Client: YcgR from Thauera aminoaromatica presents charged side chains, hydrophobic groups and polar backbone side by side. How can a nanobody cover such a surface while making up for the water it displaces?

The target is: MAELSTPSPASPAPLDGGRGDELEKFTLRGARQILQLLQDLITHRGLITAHTGGGHSFMTAVLKVDEERGRVVLDPSPDPQANRRALAAPRLTCVTQLDGIRIQFPLVGLGEGQDKGRPALFAPLPAEMLRLQRREFYRLQVPLAHELSCLLKAEDLARKPVEVSARVIDIGAGGVAVVVPTGAAEFVIGGTLPACRLALPDGEPIELDLEVRNLNRQTQRNGTEQLRVGLRFAALPRAADTRIQRYIFKTERALNAKARGGL

The starting nanobody is: DVQLVESGGGLVQAGGSLRLSCAASGFTFSSYVMYWGRQAPGKGREWVSGISWGGGSTAYASSVKGRFTISRDNAKNTLYLQMNNLKPEDTALYYCAKQDYESGEFPYWGQGTQVTVSS

Predicted complex (target, then binder):
Amino acid sequence: MAELSTPSPASPAPLDGGRGDELEKFTLRGARQILQLLQDLITHRGLITAHTGGGHSFMTAVLKVDEERGRVVLDPSPDPQANRRALAAPRLTCVTQLDGIRIQFPLVGLGEGQDKGRPALFAPLPAEMLRLQRREFYRLQVPLAHELSCLLKAEDLARKPVEVSARVIDIGAGGVAVVVPTGAAEFVIGGTLPACRLALPDGEPIELDLEVRNLNRQTQRNGTEQLRVGLRFAALPRAADTRIQRYIFKTERALNAKARGGL
Amino acid sequence: DVQLVESGGGLVQAGGSLRLSCAASGFTFSSYVMYWGRQAPGKGREWVSGISWGGGSTAYASSVKGRFTISRDNAKNTLYLQMNNLKPEDTALYYCAKQDYESGEFPYWGQGTQVTVSS
């Protein structure tokens, strides 16, 4: 896929400002719509990946919206270094999902303080939010209980082959995101990992080639750091695609039934 | 502010060599995966090569593999591209880039340095 952008780095089709133009129709700029979407995130207790730049991110959540002061309140990281990176960043790019729809919004002017005596991060309300209602942006958040994994055939620091069993944290039609311990292998955007094996619950693992699309050192809510690797399916046979879609559909249905039945 | 300044381009005959440099400032260079891209006149941008944070892993487009070598010096905040056995089809504006947060969605990249390979 292209390395400038979401497309393949081996396909360097420019992915510059034109992609911003494509996203305009998904952009919410009305204050009421923004407030409602933020409230929905609070109500659903959505976990947010906050990107601080430099390939760093941390997990957070919107704790509340302070309409009187025009600001959002975020949960700080227990890792002080993650908080320092967030406060130093010129902007925070927040990414999450709500009802299967990818939500993305910038926060600028982040500051620290206290909310009811507890440490918190504060920022003005975003001027815009993206609600990306397109199939290629949908990512199922994989339940921890499924222990979904992908065996990566990568290289270590000495360029020796290494196999790394990586936990799959989300999966969509076009790829997976996995986490590995920092230092378990070396990855580079645009690199191809041949003959990896994605383990789904419903049969033999799927052998597939993966392309590294993004790399983030992600600080979890408990303060630990993991390397998050975004991987694109380089060539996905129809049978494998069907199995992936079936897994996504069944898992969504099971999660929806659990939410409904628990009432 | 992120700044990436490429240099080292020029005119060279086919079979020759050039070494490109990318001076980085405004961010912690050693914390970023870096890459080179190029754009030939009238064509789309082409990913050329990438390198991991510490330089231990590299990747190349098939069109340049074996001829180009990416490297970095984290102490000098500088990315390099050694280009050997240059061909006329390597003629392009070469630029360095860093990944920020989404795969390729909002990259930072420099102005570029022109490489022209005469036959």

Consultant: It needs suitable partners for the groups it buries. Every structure and effect here comes from computed predictions, not measurement. Numbering runs sequentially along each chain, without an antibody scheme.

Client: The first candidate is V33A/S52N, in the binder's CDR1 and CDR2. The start has no reliable pose, so the old contacts are unknown. Would you keep it or drop it?

Consultant: Drop it; predicted binding is equally poor, and there is still no dependable pose to interpret.

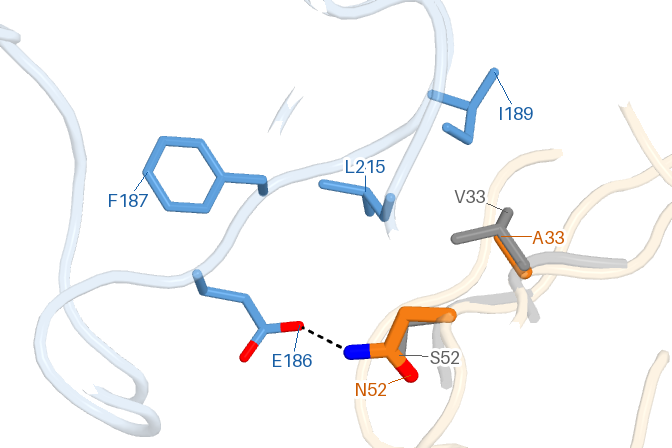
V33A/S52N with target E186, F187, I189 and L215, showing old side chains in gray, new ones in orange and the target in blue. In every panel, a dashed line is a polar contact in that particular model; the text follows the consensus of the predictions, so the two can differ.

Client: Is complex formation favoured or disfavoured by V33A/G56T, in the same loops?

Consultant: Strongly favoured in the prediction, so this becomes the working design. A33 grazes target F187 and V188. T56 rests against target L157, R159 and E186, hydrogen-bonding to E186 through side chain and backbone. That may anchor CDR2, though neither mutation is tested alone.

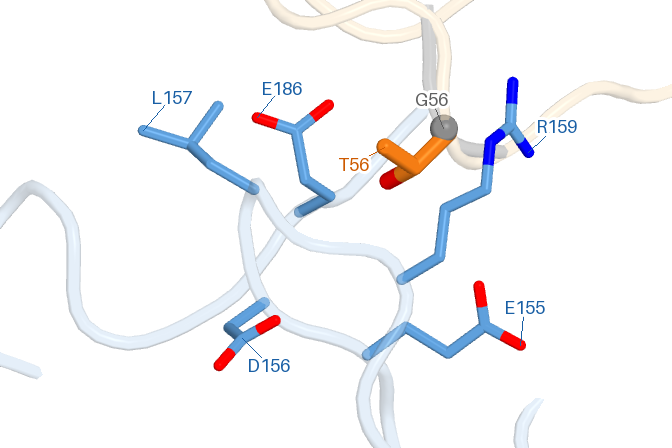
G56T with target L157, R159 and E186.

Client: Binder W53 and T56 both hydrogen-bond to target E186, and W53 also contacts F187 and L227. In CDR3, S103 brushes target H51 and N216, and E105 brushes Q104. Is W53S/T56G/S103W/E105D predicted to be an improvement?

Consultant: Yes, and all four carry forward. S53 only grazes target E186, while G56 retains the backbone bond. W103 meets target V95, Q97 and R102; D105 skims R134 and I189. The pose shifts, pairing binder G104 with target L215 backbone to backbone. That may help, but individual credit is unclear.

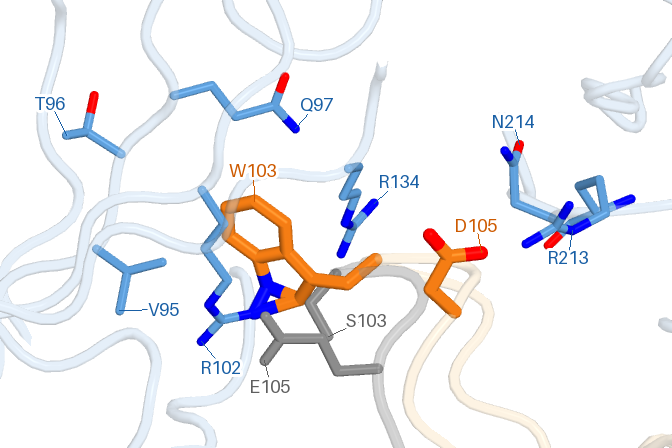
S103W/E105D with target V95, Q97, R102 and R134.

Client: Binder E102 bonds through its backbone to target N216, and D105 has those light contacts. Would you keep E102Y/D105T?

Consultant: Drop it; predicted binding suffers. Y102 lies against target H51 and T93, its backbone bonding to R102 and Q104 instead, while T105 grazes L23. The shifted arrangement may be a poor trade for the N216 bond.

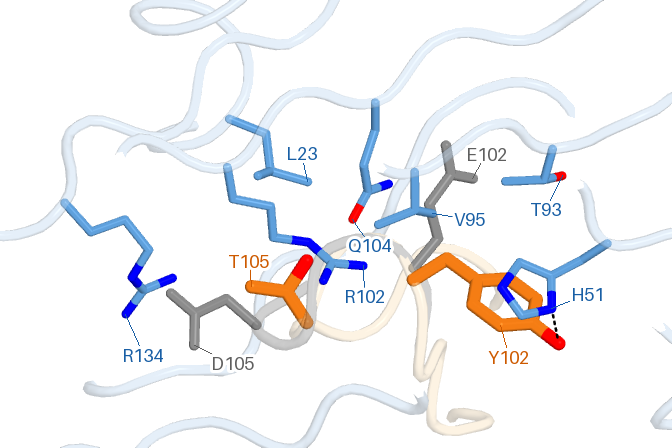
E102Y/D105T with target L23, H51, T93, R102 and Q104.

Client: In CDR3, Q99 rests on target L215. Does Q99T/D105T favour the complex?

Consultant: It is heavily disfavoured in the model. The binder adopts another pose, where T99 has no lasting contact and T105 bonds to target R102 and touches Q104. Threonine may be too short to reach L215.

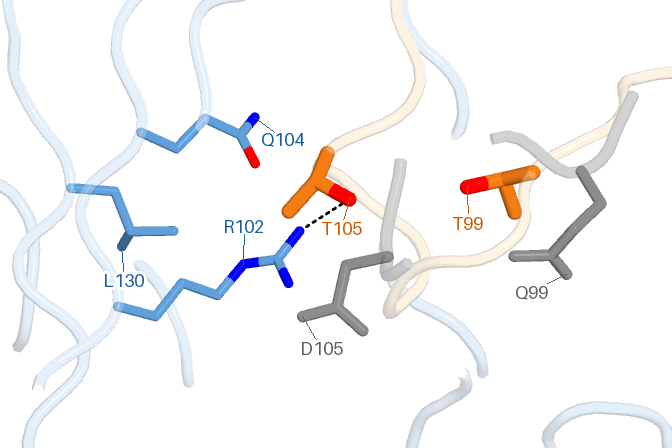
Q99T/D105T with target R102, Q104 and L130.

Client: P107, late in CDR3, has no stable target partner. Is P107Q a predicted improvement?

Consultant: No, roughly equal, so proline stays. Q107 meets target P12, and the binder's first two residues gain bonds to target H56 and G54. These extra contacts bring no evident benefit.

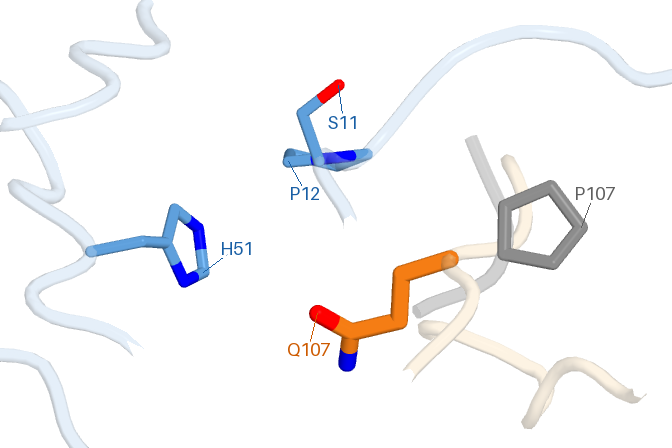
P107Q with target S11, P12 and H51.

Client: Binder W103 lies against target V95, Q97 and R102. Keep or drop the reversion W103S?

Consultant: Keep it; predicted binding improves. S103 merely brushes target N216, but binder Q99 gains a hydrogen bond to the backbone of target L215. Removing bulk plausibly lets CDR3 settle against that strand.

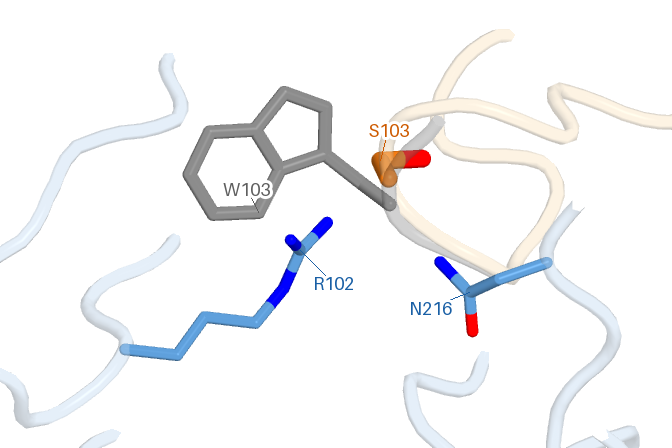
W103S with target R102 and N216.

Client: Binder D100, S103 and D105 lightly touch target L215, N216 and I189, respectively. Is the complex favoured by D100T/S103W/D105T?

Consultant: Strongly disfavoured, by prediction. Neither threonine holds a contact, and W103 only skims target N216. In CDR2, S53 gains bonds to target E186, but G55, G56 and S57 lose contacts with it. Changing one loop seems to unseat another.

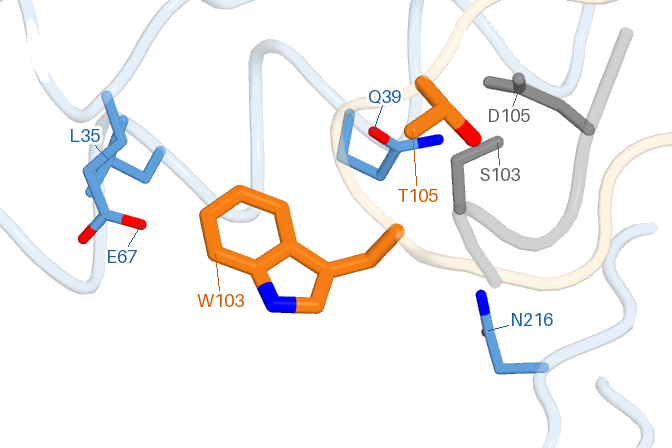
S103W/D105T with target L35, Q39, E67 and N216.

Client: Is E102L/S103W/D105T an improvement? It again changes binder E102, whose backbone bonds to target N216.

Consultant: No, a predicted step backward. L102 retains that bond, adds one to target R102, and contacts H51 and V95. W103 nestles among target L23, R102, Q104, L130 and L132, while T105 grazes R134 and I189. The richer contacts don't explain the loss.

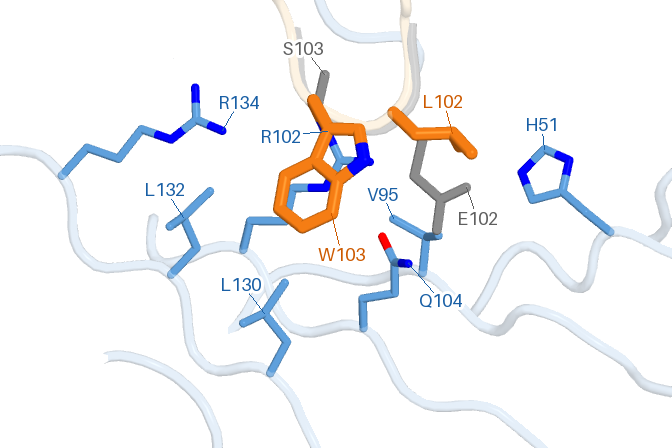
E102L/S103W with target H51, V95, R102, L130 and L132.

Client: From the same residues and contacts, would you keep E102H/S103W/D105T?

Consultant: Drop it; modelled binding suffers slightly. H102 preserves the bond to target N216, W103 bonds to target T49 and touches Q97, and T105 bonds to target R102. Tryptophan's bulk may contribute, given the earlier reversion.

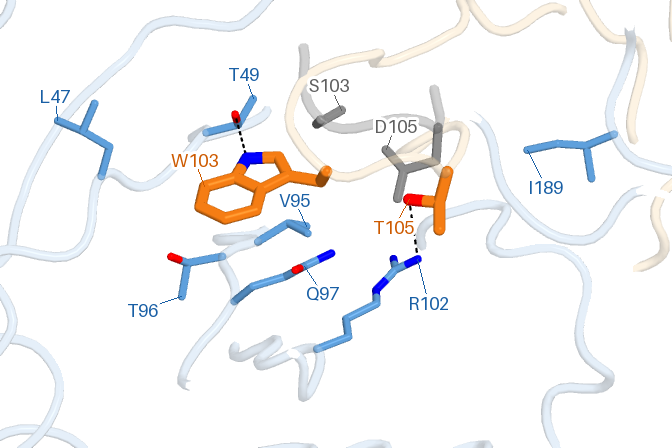
S103W/D105T with target T49, Q97 and R102.

Client: Binder S103 and D105 touch the target only lightly, and P107 has no regular partner. Does S103W/D105T/P107D favour the complex?

Consultant: The prediction is that it probably disfavours it, so the working design stands. W103 and T105 still just brush target N216 and I189, and D107 finds no partner. The pose moves, but these contacts offer no explanation.

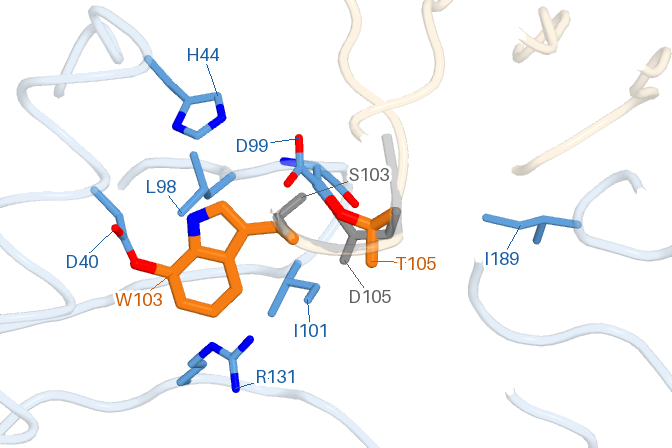
S103W/D105T with target L98, I101, R131 and I189.

Client: In CDR2, T58 grazes target R159 and V188, while binder P107 remains unengaged. Is T58E/P107S a predicted improvement?

Consultant: Yes, a slight one, and both carry forward. E58 forms a salt bridge with target R159, and S107 skims D16. Pairing opposite charges is a plausible reason, though the mutations aren't separated.

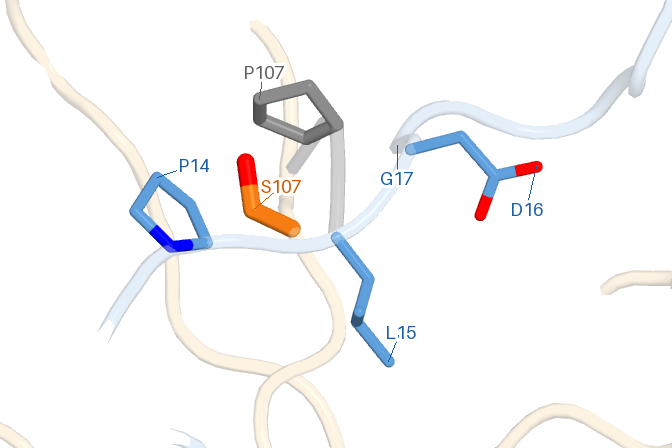
P107S with target P14, L15, D16 and G17.

Client: The backbone of G54, in the binder's CDR2, bonds to target E186. Keep or drop G54R?

Consultant: Drop it; predicted binding suffers. R54 lies against target E186, with backbone bonds to it and R159. Despite gains elsewhere, the shift costs binder S31 its bond to target R217, and G55 and E58 lose contacts with R159. Glycine's compactness may suit this turn.

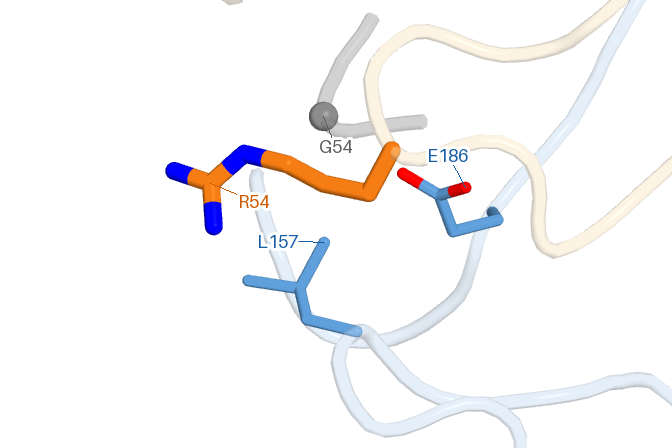
G54R with target L157 and E186.

Client: Binder D105 now sits against target G18. Is complex formation favoured by D105T alone?

Consultant: Neither favoured nor disfavoured in the model, so aspartate stays. T105 just brushes target I189. This suggests that the earlier losses owe more to its companion mutations, including Q99T, although the backgrounds differ.

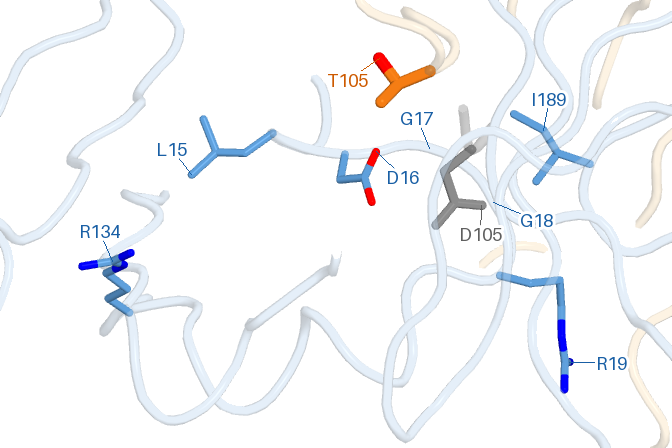
D105T with target G18, R19 and I189.

Client: Binder S107 lightly touches target D16. Is S107M a predicted improvement?

Consultant: No, a step backward. M107 contacts target L15 and I189, and the binder's N-terminus gains bonds. However, binder F106 loses target I189, and Q99 loses its bond to L215. Methionine may compete with its neighbour for that hydrophobic patch.

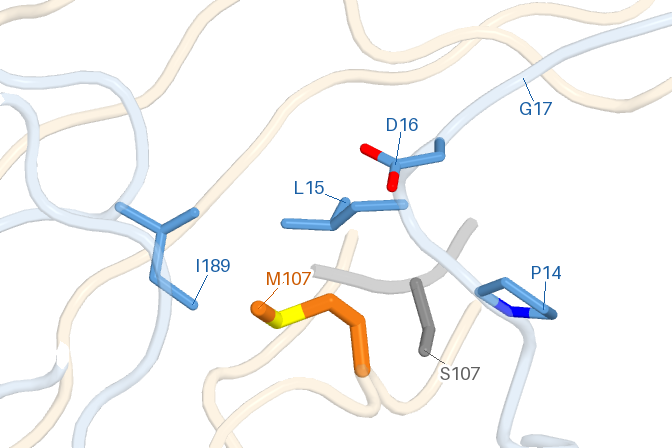
S107M with target L15, D16 and I189.

Client: Which design comes out best overall?

Consultant: V33A/W53S/T58E/E105D/P107S, with a confidently modelled interface and far better predicted binding than the start.

Its sequence is: DVQLVESGGGLVQAGGSLRLSCAASGFTFSSYAMYWGRQAPGKGREWVSGISSGGGSEAYASSVKGRFTISRDNAKNTLYLQMNNLKPEDTALYYCAKQDYESGDFSYWGQGTQVTVSS

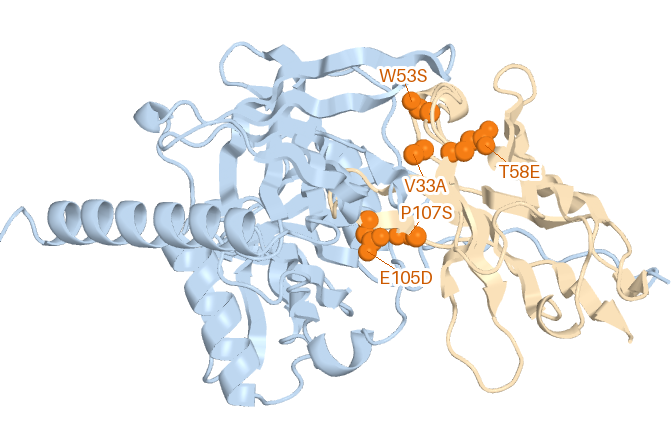
The final complex, with the target pale blue, the binder pale orange and side chains differing from the start as orange spheres.

Client: What does this target want from a binder?

Consultant: The predictions favour a compact CDR2 around target E186, with hydrogen bonds from binder S52 and the backbones of G54, G55 and G56. Alongside, S57 bonds to target E155, and acidic E58 pairs with R159.

In CDR3, they favour following the target's L215 to R217 strand. Binder Q99 supplies a long polar side chain, Y101 an aromatic ring, and Y101, E102 and G104 backbone bonds, with a small serine at 103. The binder's aromatic Y35, W47 and F106 together cover target V188 to G190, G18 and R19.

They argue against binder tryptophan at 103, arginine at 54 and methionine at 107, and less directly against the replacements tried at 99, 100 and 102. Position 105 tolerates aspartate or threonine. Added contacts seem worth little when they disturb the bonds to target E186 and the L215 strand.